# Shaping a minibinder against dTDP-4-dehydrorhamnose 3,5-epimerase

How does a small helical protein grip a surface made largely of loops? This site on bacterial dTDP-4-dehydrorhamnose 3,5-epimerase mixes nonpolar side chains with charged groups and exposed backbone. A binder has to cover the greasy parts while compensating any polar group that it cuts off from water.

The target sequence is: MQVIDQAIPAVKLVIPKRHGDARGWFSETYRADILAAHGVEDRFIQDNQSFSAQQGTVRGLHFQRHPFAQAKLIRVLAGAILDVAVDLRRDSPTYGRHVAVRLDASDGHQLYVPIGFGHGFCTLEPDTMVAYKVAGGVYSPEHDGNLLWNDPDLGIDWPVTEAEAQLSEKDKVAPRFADLPPLF

The starting binder, 63 residues long, is: NQYDDIDASTPAGRAAKRFALENIQELMERNDALFKSGKISKAEYELSKKILEAPYQKVLALQ

Predicted structure:
């Protein structure tokens, strides 16, 4: 299992080893001990899964406020996504910058999104299935927060326009980055 | 309430109760640390404390 700092070093690309033979492959997709050796010490307590029928489905950007702030470890079980993490840590030198990484089922790459980041993705294939581990707070509607996915102040190069994207109503009308209170 | 289905009269329910208490307590400790370090306001601290204390007491009381 390799763990590689991204352009924002708190965000990590996780590359599990696949052990292959004529039948296929086996992979240890989560190793808490190896992740802790790379500074990922979160205690993951919940696994979530989503299915998106259409390519160009956008989910995000999402976060929860303290103390229910969440870290996530995202992987793709079928299909592919552009996975995006936005730095919402007010005192960070990279505040308002982002990491965008392709994840797909064929390579098994994962993205670690720490506490203090907004998270979202866009599906790159139909019938995309995403699984992710959650650490920190469980779902708290009182602490739930959104950030507009295509805010020009974020400069995220999404593979779809607003007209093309399949969005929930909540994600479509989320607050602008400039209007966010101090969060992290 | 996400904890309403815990049946603490069973071994599985007692384990679920213990896990729920540990998770809520960890969030309470995080909320305290955030306030002590000045990262959240008193109003934010008190709101989150109230939201955490109610389910904590409810889970603690399960039999």
């Amino acid at each position: 299992m390799q763990v590689i700092d991204q352009a924002i070093p708190a965000v990590k690309l996780v590359i599990p080893k696949r052990h292959g033979d004529a039948r296929g492959w086996f992979s240890e997709t989560y190793r808490a001990d190896i992740l802790a050796a790379h500074g990922v010490e979160d205690r993951f307590i919940q696994d979530n899964q989503s299915f998106s029928a259409q390519q160009g489905t956008v989910r995000g950007l999402h976060f929860q406020r303290h103390p229910f702030a969440q870290a996530k470890l995202i992987r793709v079980l079928a299909g592919a996504i552009l996975d995006v993490a936005v730095d919402l840590r007010r005192d960070s030198p990279t505040y308002g910058r982002h990491v965008a990484v392709r994840l797909d089922a064929s390579d098994g790459h994962q993205l670690y999104v720490p506490i203090g980041f907004g998270h979202g993705f866009c599906t790159l294939e139909p019938d995309t299935m995403v699984a992710y581990k959650v650490a920190g707070g469980v779902y708290s509607p009182e602490h739930d927060g959104n950030l507009l996915w295509n805010d020009p102040d974020l400069g995220i190069d999404w593979p779809v326009t607003e007209a093309e994207a399949q969005l929930s109503e909540k994600d479509k009308v989320a607050p602008r980055f400039a209007d966010l209170p101090p969060l992290f | 309430n996400q904890y309403d289905d815990i049946d603490a009269s069973t071994p599985a329910g007692r384990a679920a109760k213990r896990f729920a208490l540990e998770n809520i307590q960890e969030l309470m400790e995080r909320n305290d640390a955030l306030f002590k370090s000045g990262k959240i306001s008193k109003a934010e601290y008190e709101l989150s404390k109230k939201i955490l204390e109610a389910p904590y007491q409810k889970v603690l009381a399960l039999q």

All structures and binding effects described here are computed predictions, not measurements. Each trial mutates the best binder so far, called the parent, and is judged against it.

## Trial 1

What does leucine 34 to phenylalanine do to the predicted strength of the complex? Nothing notable. Neither the starting design nor this variant, with its aromatic ring in the first helix, can be placed reliably on the target, so there are no contacts to compare. The starting design remains the parent.

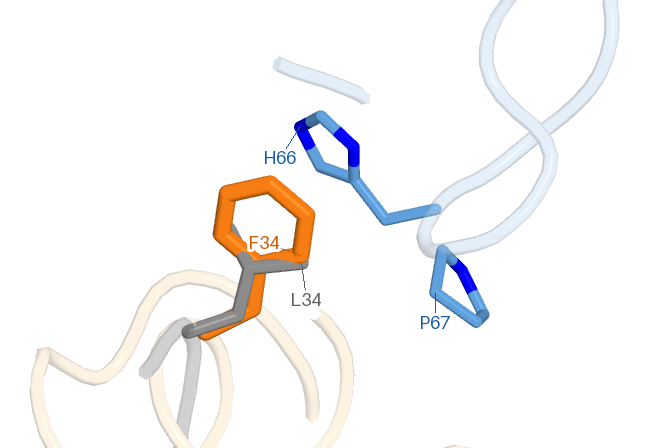
Leucine 34 to phenylalanine, with the old side chain in gray, the new one in orange, and target residues His66 and Pro67 in blue. Only one of the repeated predictions is pictured each time, with dashes for its possible hydrogen bonds; the description keeps to bonds found in a majority of the models.

## Trial 2

If we change proline 55 to methionine, do we lose predicted affinity? No, we gain a great deal. The binder now takes a well-defined position, with Met55 in its second helix lying against the target's Phe68. Methionine's flexible, sulfur-containing side chain suits an aromatic face, and removing a proline may also steady the helix. Either effect could contribute. This variant becomes the parent.

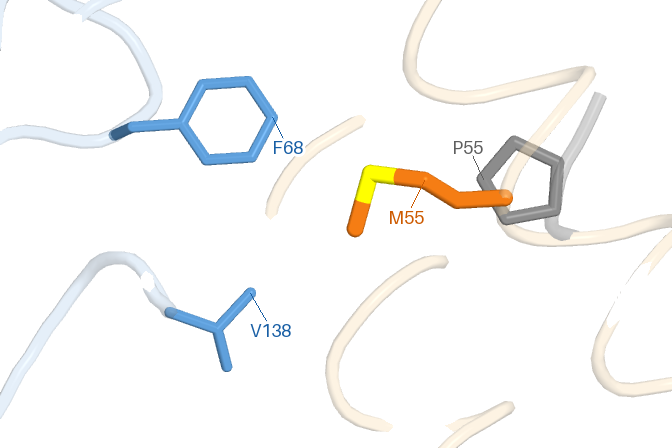
Proline 55 to methionine, with target residues Phe68 and Val138.

## Trial 3

With methionine 28 to phenylalanine and isoleucine 40 to valine, is the variant a stronger or weaker binder than the parent? Neither; it is predicted to be about on par. Binder position 28, in the first helix, has no lasting contact with either side chain. Position 40, in a loop, only grazes the target's His66 before and after. The interface seems hardly to register these nonpolar swaps, and neither is kept.

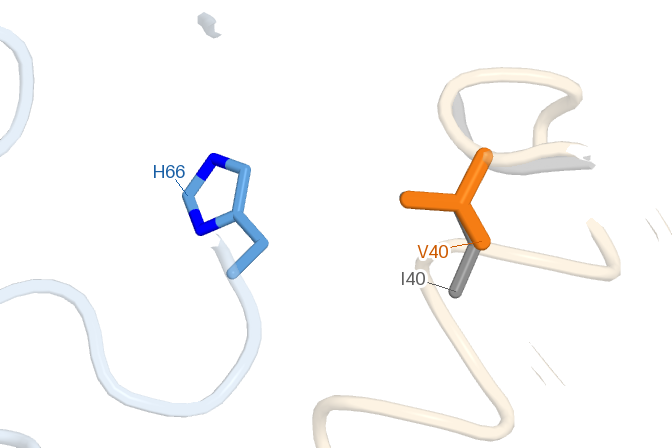
Isoleucine 40 to valine, with the target's His66.

## Trial 4

What happens to binding if we go with asparagine 31 to valine? It is predicted to get much weaker. Both side chains rest on the target's Pro67 from the first helix, but contacts change elsewhere. The binder loses hydrogen bonds from Gln2 to the target's Tyr139 backbone, from Asn23 to its Arg43, and from Arg30 to its Pro67 backbone.

The binder's Gln2, Leu27 and Arg30 gain packing against the target's Val138, Gly136 and Ile115, respectively. Valine branches close to the backbone and may nudge the helix into trading hydrogen bonds for less useful contact. Asn31 stays.

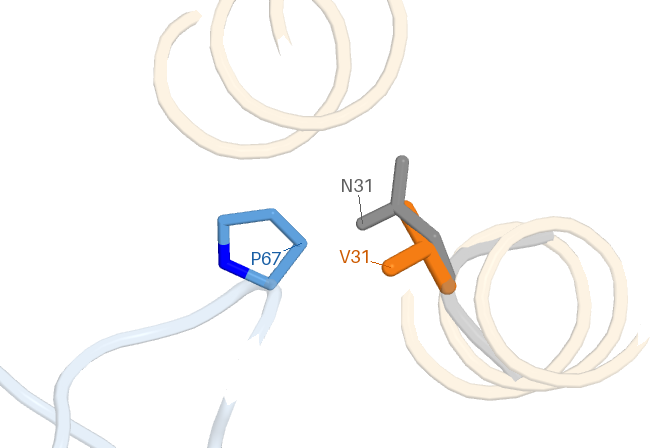
Asparagine 31 to valine beside the target's Pro67, with the parent overlaid on the variant's pose.

## Trial 5

Should serine 48 to aspartate go into an affinity-maturation round? No; it is predicted to undermine binding severely. In the binder's second helix, Ser48 sits against the target's Pro67 and hydrogen-bonds to its His143. Aspartate keeps both interactions and adds packing against His143, but the binder's Ile51 loses touch with the target's Glu142. The larger side chain may crowd the spot, and its charge may be unwelcome near that glutamate. The parent is unchanged.

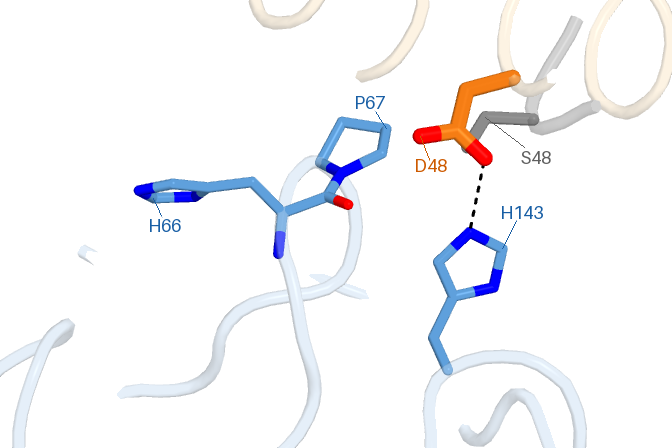
Serine 48 to aspartate, with target residues His66, Pro67 and His143.

## Trial 6

Do phenylalanine 19 to glutamate and asparagine 31 to methionine give the target a stronger partner than the parent? No, a far weaker one in the prediction. In the parent's first helix, Phe19 brushes the target's Arg43 and Asn31 lies against its Pro67. The variant has no dependable placement at all. The earlier valine result makes position 31 a suspect, but the effects of these mutations cannot be separated. Both are dropped.

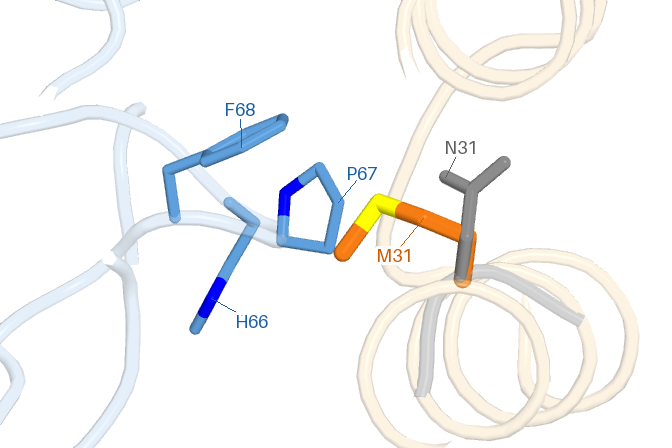
Asparagine 31 to methionine, with the variant overlaid on the parent's pose near target residues His66, Pro67 and Phe68.

## Trial 7

What do glutamine 2 to tyrosine and serine 37 to aspartate do to the modelled complex? They strengthen it. Gln2, in the binder's opening loop, hydrogen-bonds to the backbone of the target's Tyr139. Tyrosine instead hydrogen-bonds to the target's Gln46 and lies against both Gln46 and Val138, offering a broad ring as well as a polar tip.

Binder position 37, in the first helix, makes no persistent contact either way. Tyrosine is thus the likelier contributor, though this trial does not isolate it. Both mutations pass into the new parent.

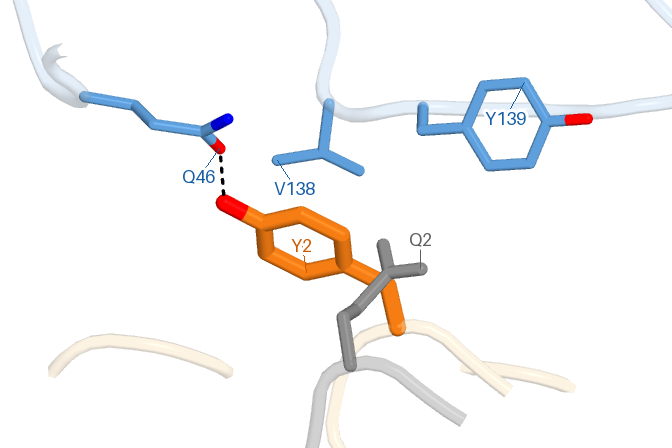
Glutamine 2 to tyrosine, with target residues Gln46, Val138 and Tyr139.

## Trial 8

If we change serine 48 to asparagine, do we lose affinity? Yes, predicted affinity falls. Asparagine preserves the contact with the target's Pro67 and the hydrogen bond to its His143, but the binder's Arg30 no longer nestles against Pro67. Since asparagine is neutral, charge cannot be the whole difficulty at this position, and extra bulk is a plausible common cause. Serine stays.

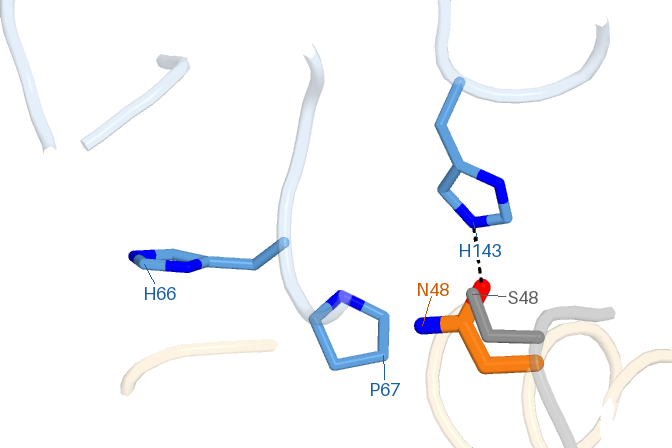
Serine 48 to asparagine, with target residues His66, Pro67 and His143.

## Trial 9

Is the variant with tyrosine 2 to phenylalanine and isoleucine 24 to arginine a stronger or weaker binder than the parent? Much weaker, by prediction. Phenylalanine lacks the hydroxyl, and both the hydrogen bond to the target's Gln46 and the ring's packing disappear. Position 24, in the first helix, has no stable contact before or after, yet neighboring Asn23 loses its hydrogen bond to the target's Arg43. New contact between the binder's Ile51 and the target's His143 does not compensate.

The hydroxyl may hold the ring in place, although the added arginine could share the blame. Neither mutation is kept.

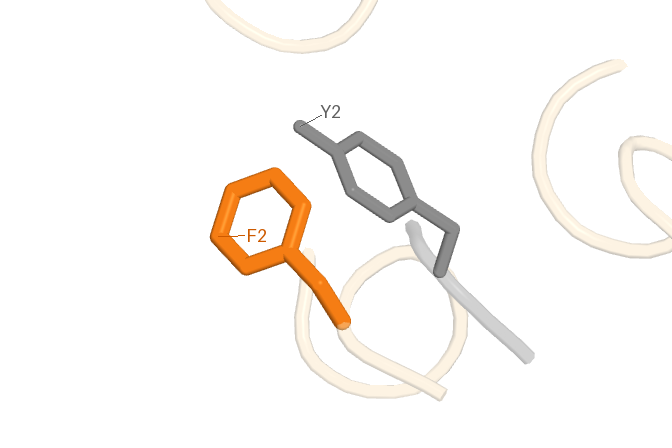
Tyrosine 2 to phenylalanine, with the parent overlaid on the variant's pose and no target residue near enough to draw.

## Trial 10

What happens to binding if we go with tyrosine 2 to aspartate? Computed binding gets far weaker. Tyrosine's contacts with the target's Gln46 and Val138 vanish, and aspartate forms no lasting replacement. This single mutation shows that the position matters in the model, probably because a short, charged side chain can neither reach as far as tyrosine nor cover nonpolar surface. Tyr2 is retained.

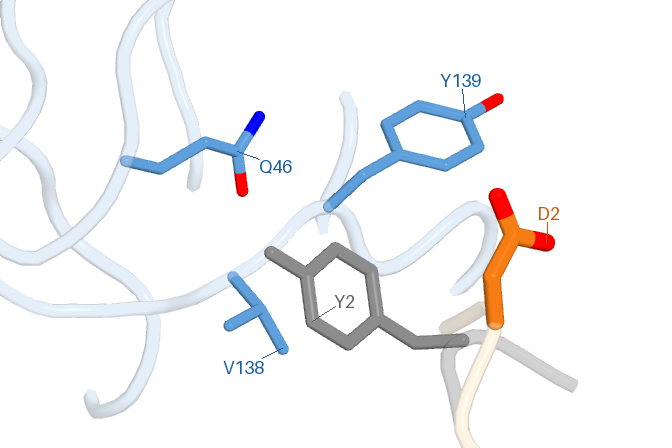
Tyrosine 2 to aspartate, with target residues Gln46, Val138 and Tyr139.

## Trial 11

Now that the parent carries Tyr2 and Asp37, should serine 48 to aspartate go forward? No; it again lowers predicted binding. Aspartate keeps serine's contacts and presses on the target's His143, while the binder's Ile51 once more parts from the target's Glu142. The same loss in two backgrounds suggests a local misfit.

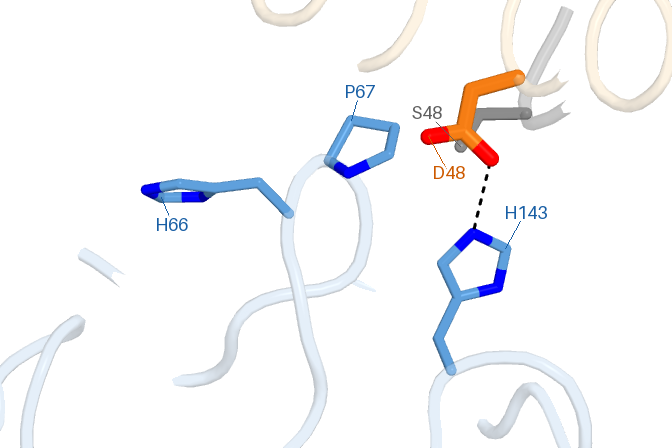
Serine 48 to aspartate, beside the target's His66, Pro67 and His143.

## Trial 12

Does leucine 52 to alanine give the target a stronger partner than the parent? No, it is expected to give a weaker one. Leu52, in the binder's second helix, leans on the target's Phe68, whereas alanine has no consistent contact. The binder's Leu27 also leaves the target's Gly137. A methyl group is probably too short to help cover the aromatic ring, and leucine stays.

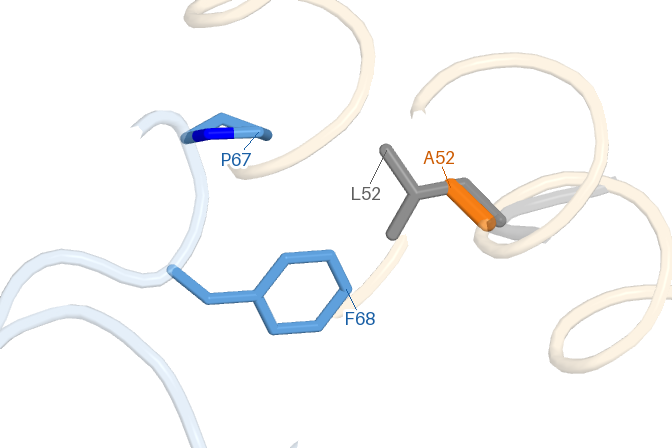
Leucine 52 to alanine, with target residues Pro67 and Phe68.

## Trial 13

What does asparagine 23 to glutamine do to the predicted strength of the complex? It raises it. This first-helix residue gives up its hydrogen bond to the target's Arg43 and only skims its Ile45 and Val138. Elsewhere, the binder's Tyr2, Arg30 and Ile51 gain packing against the target's Tyr139, Gly136 and His143, respectively, while the binder's Leu27 leaves the target's Gly137.

The extra methylene may let the whole binder settle more favorably, so a lost hydrogen bond need not be a net cost. This variant becomes the parent.

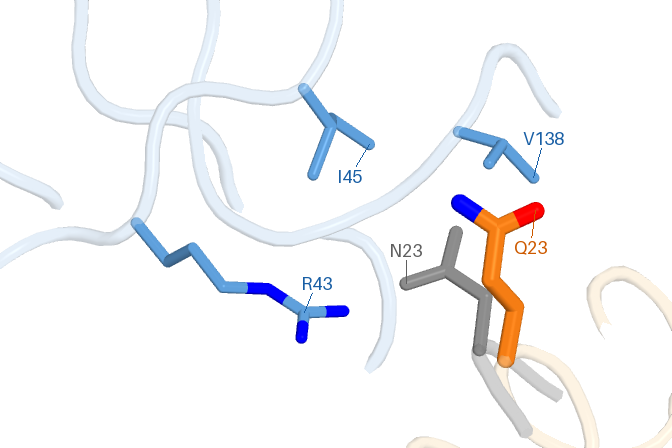
Asparagine 23 to glutamine, with target residues Arg43, Ile45 and Val138.

## Trial 14

If we change leucine 34 to histidine, do we lose affinity? Yes, modelled affinity drops. Histidine touches the target's His66 and Pro67 as leucine does, but the binder's Arg30 loses both its packing against Pro67 and its hydrogen bond to that backbone. A flat, polar ring may seat differently enough to disturb the arginine one helical turn away. Leucine is kept.

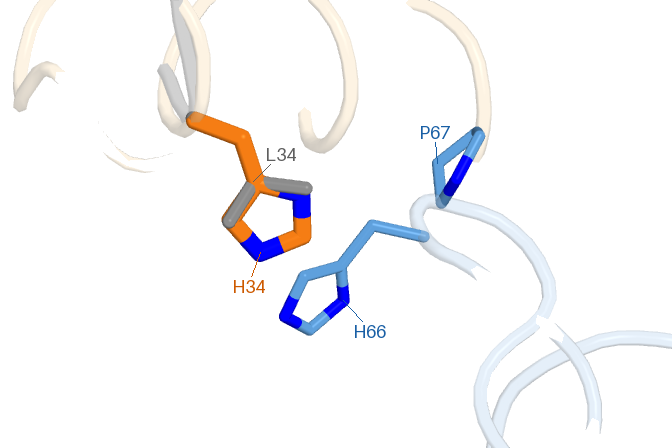
Leucine 34 to histidine, with target residues His66 and Pro67.

## Trial 15

Is the leucine 34 to arginine variant a stronger or weaker binder than the parent? It is predicted to be far weaker. Arginine stays against the target's His66 and even hydrogen-bonds to it, but abandons Pro67. The binder's Arg30 again loses its hold on that proline, and its Ile51 separates from the target's His143. Together with the histidine result, this suggests that nonpolar fit matters more here than an added polar bond. The parent stands.

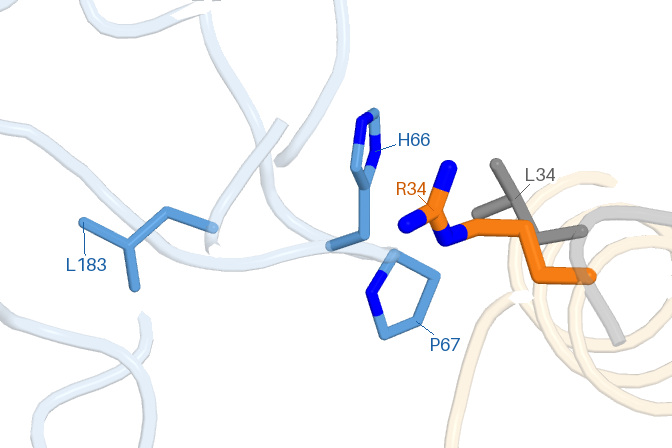
Leucine 34 to arginine, with target residues His66, Pro67 and Leu183.

## Trial 16

What happens to binding if we go with tyrosine 3 to serine? Predicted binding falls sharply. Tyr3, in the binder's opening loop, makes only glancing contact with the target's Val138, and serine makes none that lasts. However, the binder's Tyr2 also loses its hydrogen bond to the target's Gln46 and its contact with Tyr139, and the binder's Arg30 leaves the target's Gly136. The ring at position 3 may brace the loop so that its neighbor can engage. Tyr3 stays.

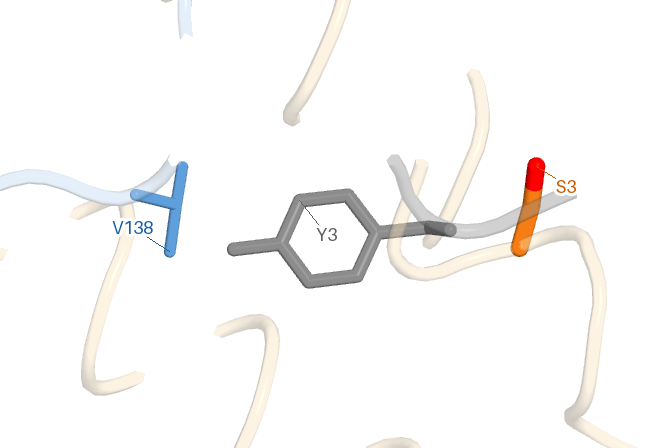
Tyrosine 3 to serine, with the target's Val138.

## Trial 17

Should serine 48 to tyrosine and methionine 55 to tryptophan go into an affinity-maturation round? No; together they are predicted to weaken binding greatly. Tyr48 lies against the target's His66 and Pro67 but lacks serine's hydrogen bond to His143, while Trp55 still meets the target's Phe68.

The binder shifts. Its Glu44 forms a salt bridge with the target's Arg90, and its Arg30 and Ile51 reach the target's Ile115 and Phe68, respectively. In exchange, its Tyr2 loses the hydrogen bond to the target's Gln46, and its Arg30 lets go of Pro67. The bulky rings probably force a poorer fit, though neither can be blamed alone. Both are discarded.

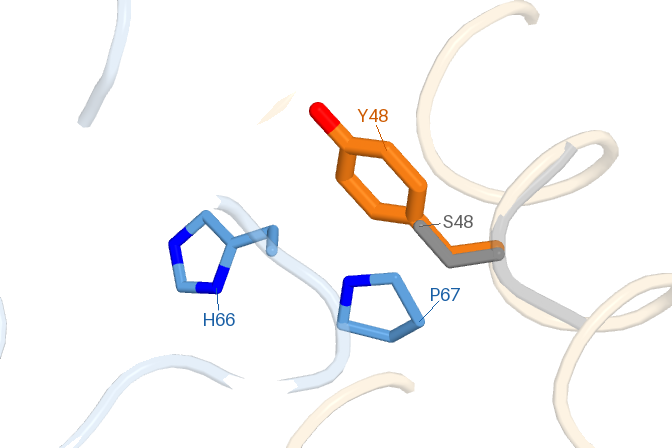
Serine 48 to tyrosine near target residues His66 and Pro67, with the parent overlaid on the variant's pose.

## Trial 18

Does isoleucine 51 to valine give the target a stronger partner than the parent? No, a roughly equivalent one by prediction. From the second helix, either side chain rests against the target's Glu142 and His143, so isoleucine's extra carbon appears dispensable. The parent keeps isoleucine.

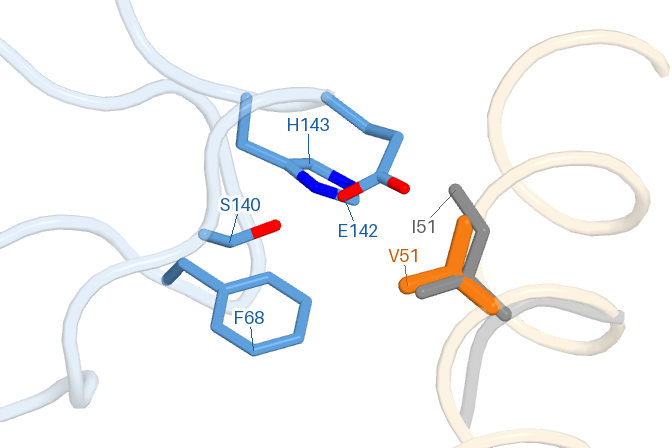
Isoleucine 51 to valine, with target residues Phe68, Ser140, Glu142 and His143.

## What the target asks of a binder

The best design overall comes from trial 13: NYYDDIDASTPAGRAAKRFALEQIQELMERNDALFKDGKISKAEYELSKKILEAMYQKVLALQ

It carries glutamine 2 to tyrosine, asparagine 23 to glutamine, serine 37 to aspartate and proline 55 to methionine. Its interface is confidently modelled, and its predicted binding is far better than the starting design's.

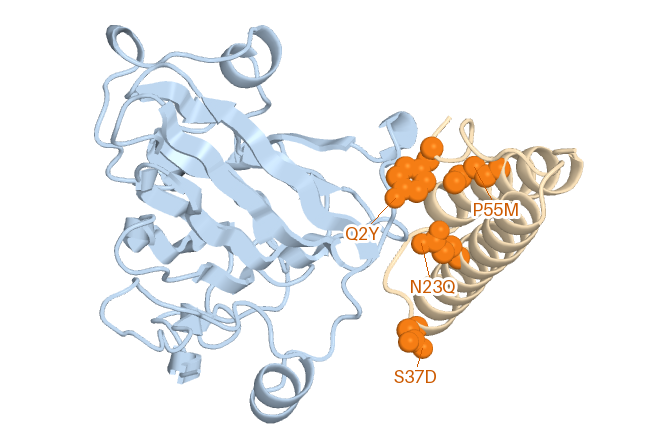
The final complex, with the target in pale blue, the binder in pale orange, and side chains that differ from the start as orange spheres.

The predictions favor a binder that wraps the target's loop of His66, Pro67 and Phe68, largely with nonpolar side chains. The binder's Leu27, Leu52 and Met55 cover the phenylalanine, Leu34 spans the histidine and proline, and Ile40 adds contact with the histidine. Its Asn31 and Arg30 both rest on the proline, with the arginine also hydrogen-bonding to the backbone there.

Beside that loop, the predictions favor a small hydrogen-bonding serine at binder position 48, facing the target's His143, and either isoleucine or valine at 51. They prefer tyrosine at binder position 2 to engage the target's Gln46, Val138 and Tyr139, apparently supported by another tyrosine at 3. Glutamine is favored over asparagine at 23. The binder's Glu26 forms a salt bridge with the target's Arg43, though no trial tests its worth.

The predictions disfavor larger residues at binder position 48, histidine or arginine at 34, valine at 31, and short side chains at 2, 3 or 52. Several of these keep or even add a local contact while breaking others farther away, so each mutation is best judged by its effect on the whole interface.